Engineer: The target is a nuclear transport factor 2 family protein from Hyphomicrobiales, possibly just one domain of it.

Target sequence: MMPDRKRVESLVQHTVEGRLIEALETFYHEDVVMQENNLPPRIGLAASIERQKMAKAAAMEIHEIKAASVLIDGDRAAIEWHAEWTLPNGTRVRIEEVALQTWKGDRIIHERFFYDMSPLIGAGIEPQ

Starting 69-residue minibinder: MEPFMDLMIRILLSIALKEYKENGEAKFTISKGTEIRLVKEDGILYIYIGDKRYELKEALDFFDMKIKQ

Here is the predicted structure of the unmutated complex.
Amino acid sequence: MMPDRKRVESLVQHTVEGRLIEALETFYHEDVVMQENNLPPRIGLAASIERQKMAKAAAMEIHEIKAASVLIDGDRAAIEWHAEWTLPNGTRVRIEEVALQTWKGDRIIHERFFYDMSPLIGAGIEPQ
Amino acid sequence: MEPFMDLMIRILLSIALKEYKENGEAKFTISKGTEIRLVKEDGILYIYIGDKRYELKEALDFFDMKIKQ
């Protein structure tokens, strides 16, 4: 069963508005698998929500969250995200990523993020 | 979008660790006034993000970080 385009657009709207915890609660399966680049996958929505709560507590300054592209084919969606924020040392960084999603019904069961670490290395952040 | 938020916390933890290694503690304020503290209490390292306390070892694991030597 593939996602309704309006549902993917609602996920996008939640995200660009910074409603990230609500987006996780609304659009993701409890057992979602998330993978960042080639790092080991992580399983479970509850852990993702806790990581986002910690990020929210930090109250870091986010300047932009934008969906530059939204592609949907069957049960898959690919979203090109642009985000920009200020690091604790005052340095402004920009990351562009593709989030590749597999949907089951109206919720995401798998999401893998692809992005280039080069801007972060330039800001003094070591790759994992 | 999750990696952006995770990356922000990884960076914050990295800065706190560097200051702790240099000074025996870390204390700094990030944008919007949130105070970050990394201190040892009763033999355990804790990181404070504002008024919320986390055991450092658990926080690092939670964000897929390793302590570099």

What is the site like?

Analyst: The binder's first helix lies against hydrophobic target residues such as Ile62, Trp81, Trp85 and Phe113, with charged Glu36, Arg42 and Arg51 nearby. Its strands and second helix meet the target helix carrying Met54 and Ala58. Every structure and binding effect here is predicted by computation, not measured in a laboratory.

Engineer: What does K68I do?

Analyst: Predicted affinity is essentially unchanged, so the start remains the running best. Binder Lys68 forms a salt bridge with target Glu126, while isoleucine makes no lasting contact. That bridge seems to contribute little.

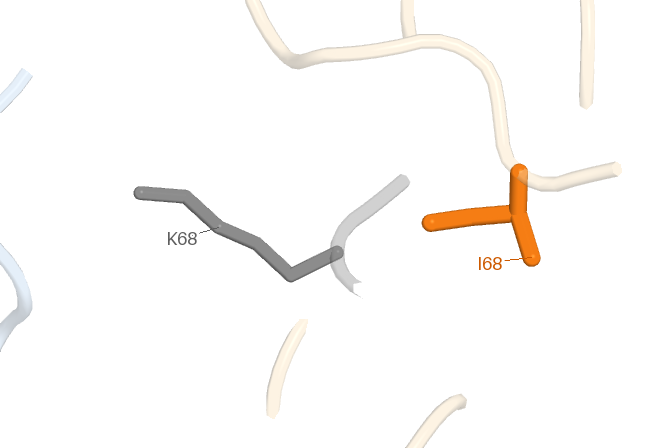
K68I, with the old binder laid onto the new pose, the old side chain gray and the new orange; target residues, blue in these close-ups, are too distant to appear. These views use one predicted model apiece and draw its polar contacts as dashes; some don't hold up in repeat predictions, and the text doesn't count them.

Engineer: And T34Y, in the binder's second strand?

Analyst: It is a poorer predicted binder. Thr34 rests against target Ala58 and hydrogen-bonds to its backbone, whereas tyrosine only grazes target Ala57. The ring is probably too large for such a close approach.

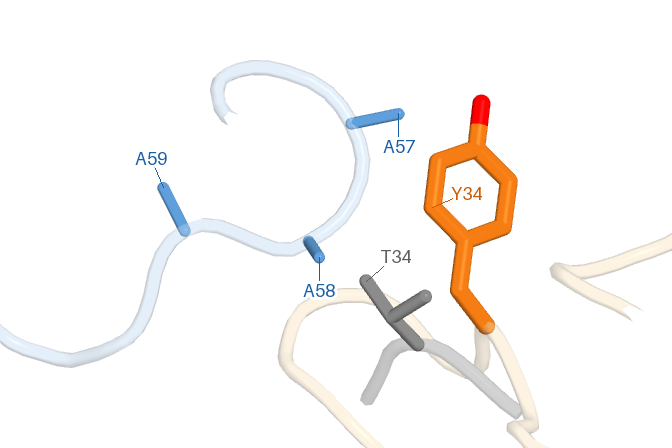
T34Y beside target Ala57, Ala58 and Ala59.

Engineer: What about I9L, in the first helix?

Analyst: Predicted affinity falls. Isoleucine and leucine both touch target Met54 and Ala55, so the contacts don't explain the drop.

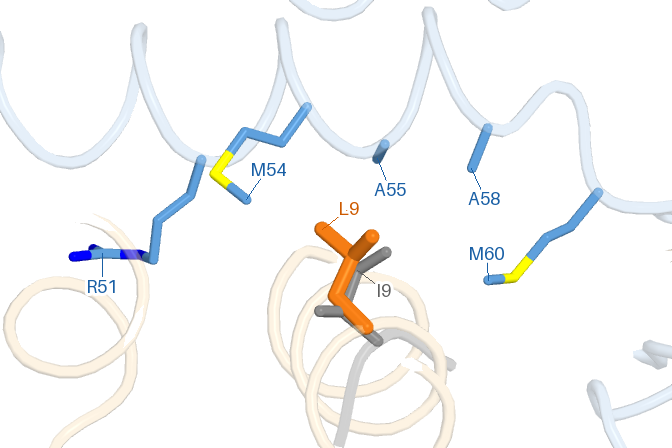
I9L with target Met54, Ala55 and their neighbors.

Engineer: How does F63D fare, in the second helix?

Analyst: The variant is predicted to bind more weakly. Binder Phe63 lies against target Arg51 and Met54, and aspartate holds on to neither, despite the arginine's opposite charge. Covering the nonpolar parts of those side chains appears more useful than offering a charge.

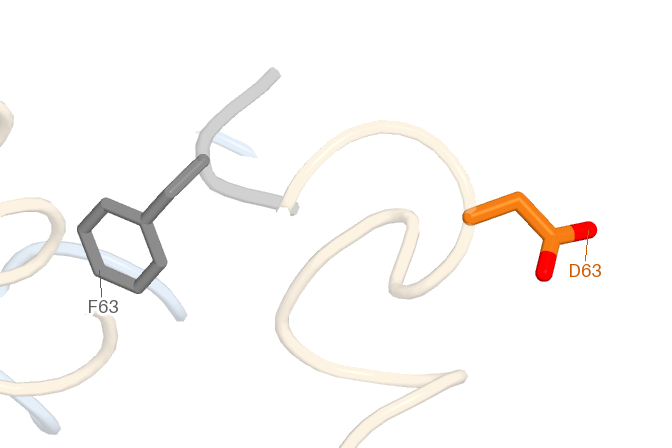
F63D, with the old binder laid onto the new pose and no target residue near enough to draw.

Engineer: Suppose D6R and L7E go into the first helix together.

Analyst: The predicted effect is negative. Binder Asp6 pairs with target Arg51 but sits near Glu36; arginine reverses this, bridging to Glu36 while facing the positive Arg42 and Arg51. Binder Leu7 touches target Tyr115 and Leu120, and glutamate keeps only Leu120. Charge repulsion, lost hydrophobic contact or both could be responsible.

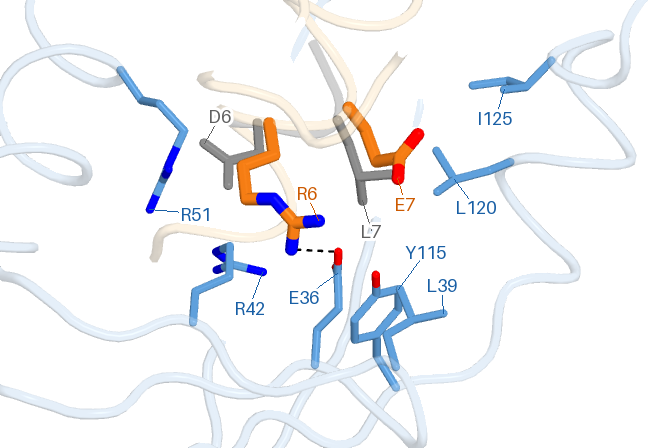
D6R and L7E among target Glu36, Arg42, Arg51, Tyr115 and Leu120.

Engineer: What happens with I9A?

Analyst: Predicted binding stays about level, and the running best stands. Alanine keeps target Ala55 and gives up Met54, while binder Ile11 and Leu12 pick up target Met60 and Ala58. Bulk at position 9 looks dispensable, perhaps because its neighbors compensate.

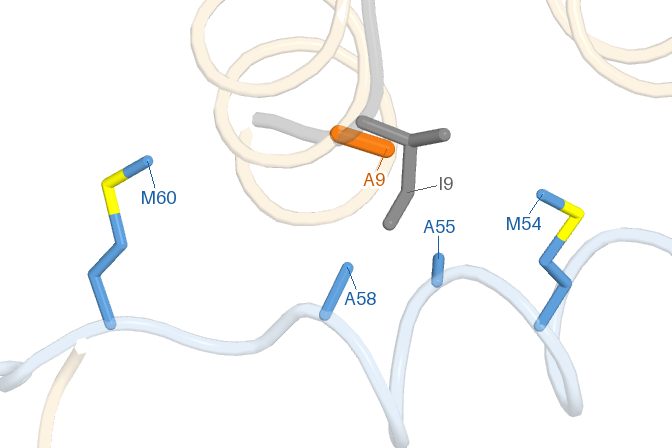
I9A near target Met54, Ala55, Ala58 and Met60.

Engineer: And I49V, in the third strand?

Analyst: It makes no appreciable difference to predicted affinity and isn't carried forward. Binder Ile49 touches target Met54, Ala57 and Ala58, and the shorter valine still reaches the alanines, which apparently suffices.

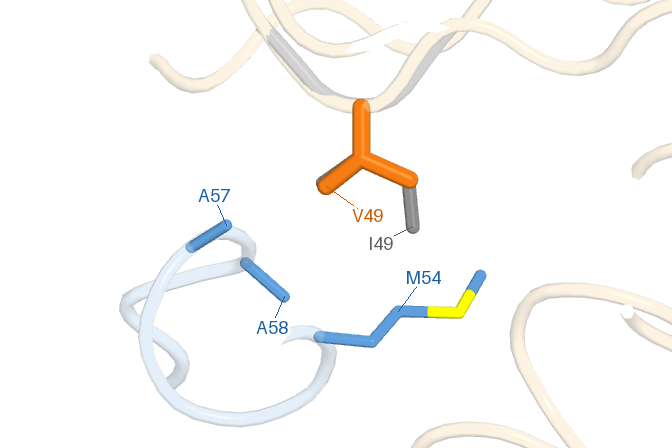
I49V facing target Met54, Ala57 and Ala58.

Engineer: What does F63W give?

Analyst: A poorer predicted binder. Tryptophan meets target Arg51 and Met54 as phenylalanine does, but the pose shifts. Binder Ile9 loses Met54, and binder Glu2 loses its hydrogen bond to target Ser48. The larger ring may fit only by displacing the binder.

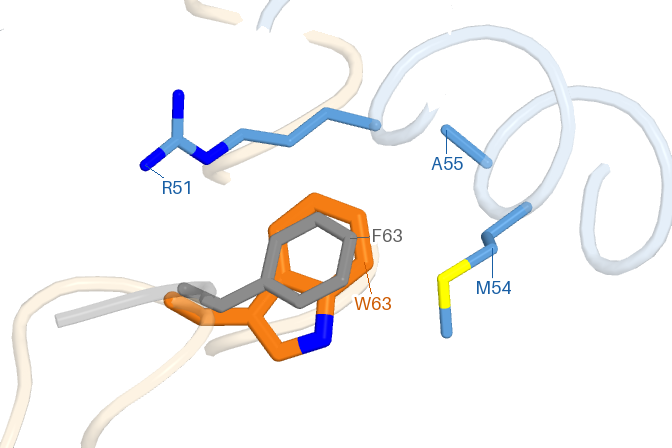
F63W against target Arg51, Met54 and Ala55.

Engineer: How about P3A, at the start of the first helix?

Analyst: This variant is predicted to bind more tightly and becomes the running best. Binder Pro3 touches target Glu36, Glu97, Phe113 and Tyr115; alanine retains just Glu36 and Phe113. Elsewhere, binder Glu2 gives up its salt bridge to target Arg51 and gains Leu24 and Gln52, while binder Met8 reaches target Leu87. Removing the rigid proline ring may let the helix settle more comfortably.

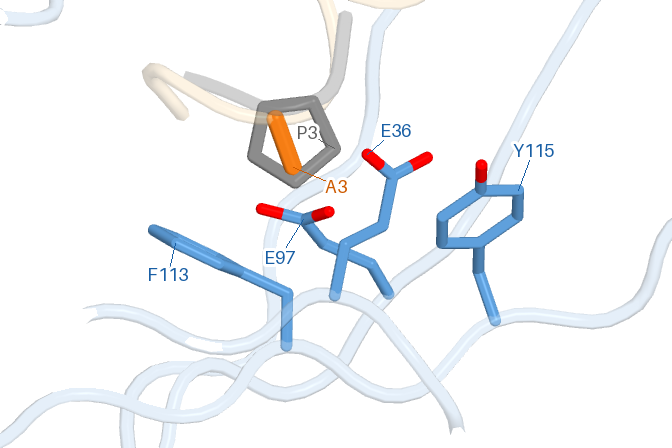
P3A with target Glu36, Glu97, Phe113 and Tyr115.

Engineer: What if M8L and L12I are added to that helix?

Analyst: Predicted affinity drops. At binder position 8, leucine keeps target Met60 and Trp85 but loses Leu87. At 12, isoleucine keeps target Pro88 and adds Met60. Methionine's flexible reach may matter, or isoleucine may suit the helix less well; the pair doesn't separate these.

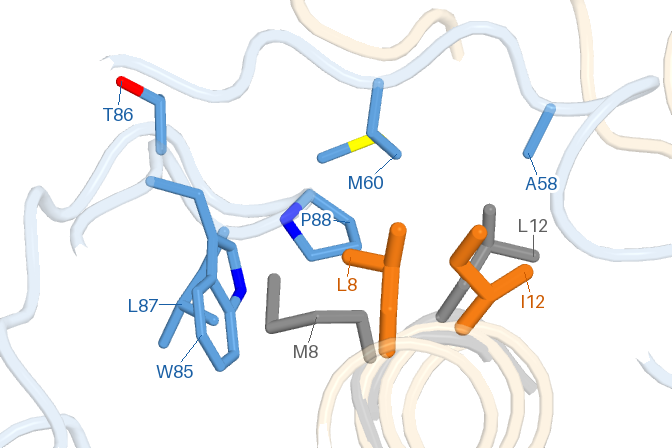
M8L and L12I near target Met60, Trp85, Leu87 and Pro88.

Engineer: And I30T, in the first strand?

Analyst: The predicted effect is positive, making this the running best. Binder Ile30 touches target Ala58 and Pro88, whereas threonine sits against Ala59, and the pose shifts. Binder Ala3 gains target Tyr115, and binder Phe4 gains Ile65. A small polar side chain may suit this target loop, where backbone groups are available.

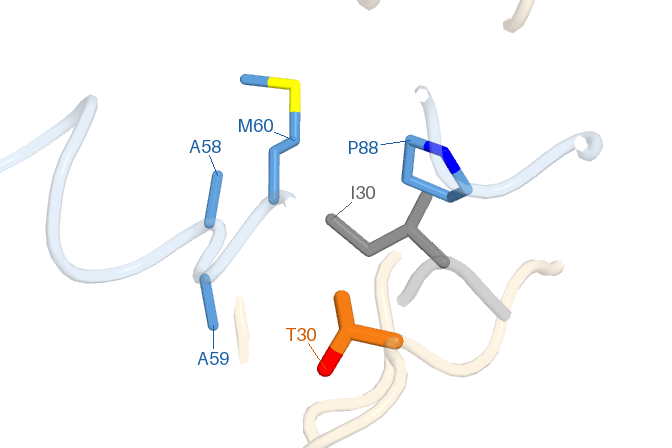
I30T beside target Ala58, Ala59, Met60 and Pro88.

Engineer: What comes of I9N with L17F, both in the first helix?

Analyst: The variant is predicted to bind far more weakly. Binder Asn9 touches target Ala55, as isoleucine does, and Phe17 presses against target Gly124 and Ile125, which leucine only brushes. Binder Ala3 loses target Tyr115, and Phe4 loses Trp85. A polar amide in nonpolar surroundings or a crowding ring could be disturbing the helix, but neither is tested alone.

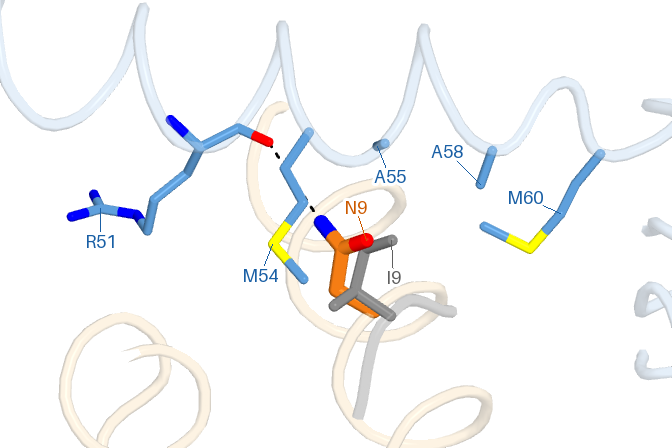
I9N with target Met54, Ala55, Ala58 and Met60.

Engineer: How does T30V compare?

Analyst: It is a poorer predicted binder than the running best. Valine trades threonine's contact with target Ala59 for Met60 and Pro88. The side chains are nearly the same size, and isoleucine also trails threonine, so the hydroxyl is probably what helps.

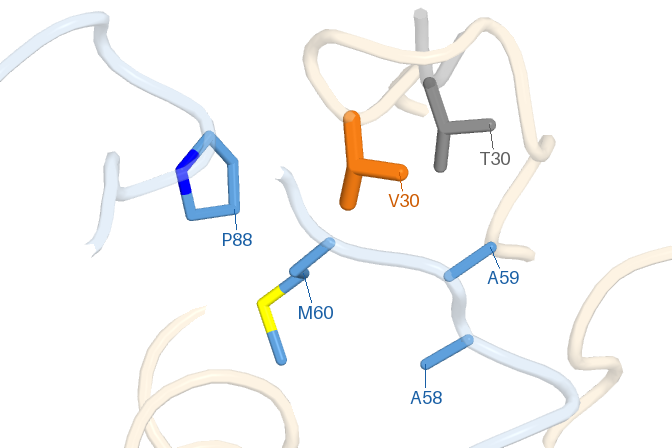
T30V near target Ala59, Met60 and Pro88.

Engineer: And F62Y, in the second helix?

Analyst: Predicted affinity falls. Binder Phe62 lies against target Glu50 and Arg51, with a hydrogen bond from its backbone to Arg51. Tyrosine retains only Glu50, suggesting that the added hydroxyl pushes the residue out of place.

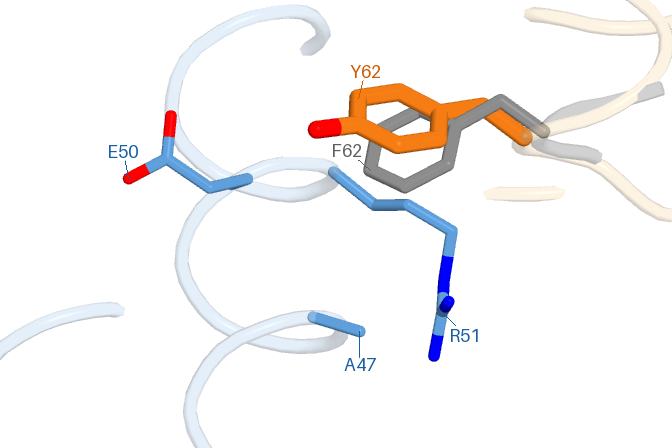
F62Y beside target Ala47, Glu50 and Arg51.

Engineer: What about F28Y and I49R, in the first and third strands?

Analyst: The predicted effect is strongly negative. Either ring at binder position 28 touches target Pro88 and Asn89. Arg49, however, abandons isoleucine's contacts with target Met54 and Ala58 and only skims Ala57, while binder Tyr54 also loses Met54. A long, charged side chain on that nonpolar patch is the likelier cause, though the pairing leaves this unproven.

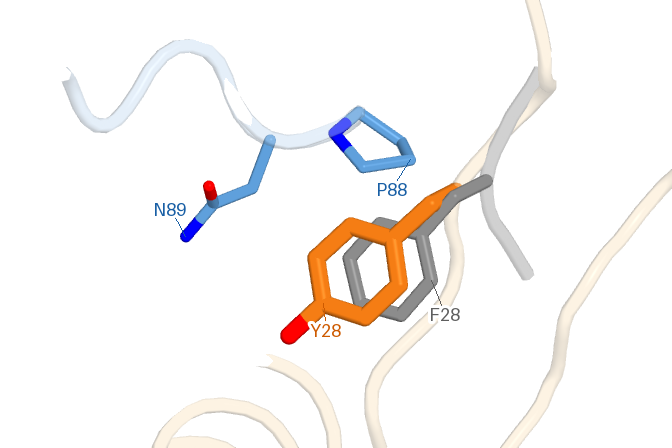
F28Y next to target Pro88 and Asn89.

Engineer: What do D6N and F62L do together?

Analyst: They give a better predicted binder, which takes over as the running best. Binder Asp6 bridges to target Arg42 at this stage but sits near the like-charged Glu36; neutral asparagine hydrogen-bonds to Glu36 and touches Arg51. Binder Leu62 keeps phenylalanine's contacts with target Glu50 and Arg51, including the backbone hydrogen bond, and adds Ala47. Binder Asp64 also gains a salt bridge to Arg51. Relieved repulsion and a closer fit are both plausible, and neither substitution can take the credit alone.

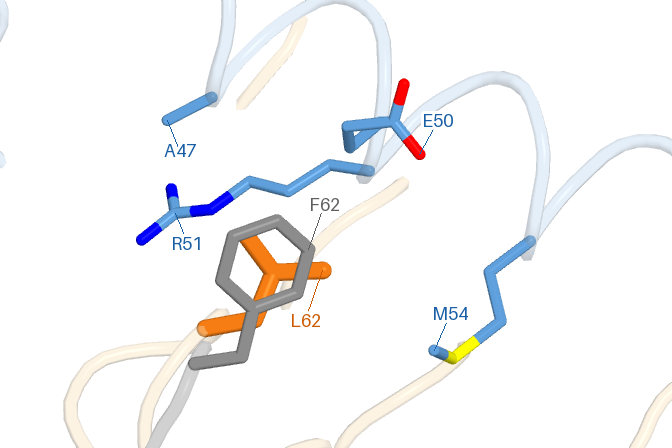
F62L with target Ala47, Glu50, Arg51 and Met54.

Engineer: And L62V?

Analyst: That variant is predicted to bind more weakly. Valine keeps target Glu50 and Arg51 but exchanges Ala47 for Met54. Its shorter reach, or its lower preference for helices, may account for this.

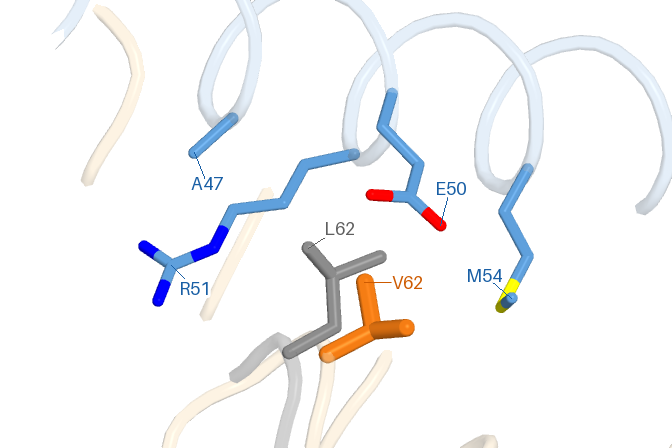
L62V against target Ala47, Glu50, Arg51 and Met54.

Engineer: Which design comes out best overall?

Analyst: The one carrying P3A, D6N, I30T and F62L. It is a far better predicted binder than the start, and its interface is modelled with confidence.

Final sequence: MEAFMNLMIRILLSIALKEYKENGEAKFTTSKGTEIRLVKEDGILYIYIGDKRYELKEALDLFDMKIKQ

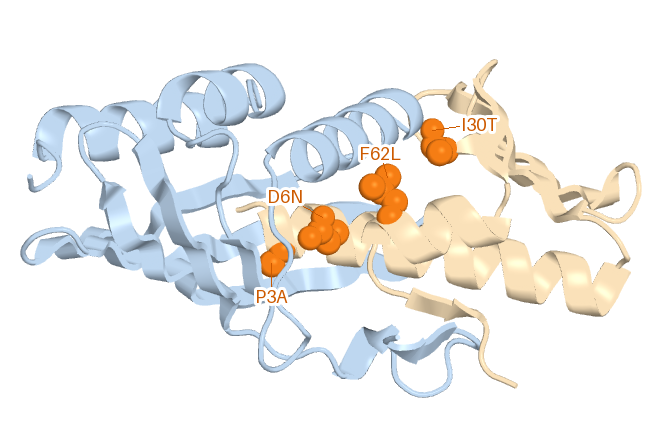
The whole final complex, with the target pale blue, the binder pale orange and side chains that differ from the start as orange spheres.

Engineer: So what does this target want from a binder?

Analyst: The predictions favor a first helix with a hydrophobic face. Binder Met1, Phe4, Met5, Leu7 and Met8 cover target residues including Leu20, Ile62, Trp81 and Trp85, though none is tested individually. Position 3 does better with alanine than proline, and position 9 accepts isoleucine or alanine but not leucine. At position 6, between target Glu36 and Arg51, neutral asparagine looks suitable, on evidence from paired substitutions only.

Around target Ala57 to Met60, they favor threonine at binder positions 30 and 34, where it can hydrogen-bond to the target's backbone, and isoleucine or valine at 49. Against target Ala47 to Met54, the favored combination is binder Leu62 and Phe63. The salt bridge from binder Lys68 appears optional.

The predictions argue against tyrosine at binder positions 34 and 62, valine at 30 and 62, and tryptophan or aspartate at 63. More tentatively, they favor keeping charge away from the nonpolar contacts at 7 and 49.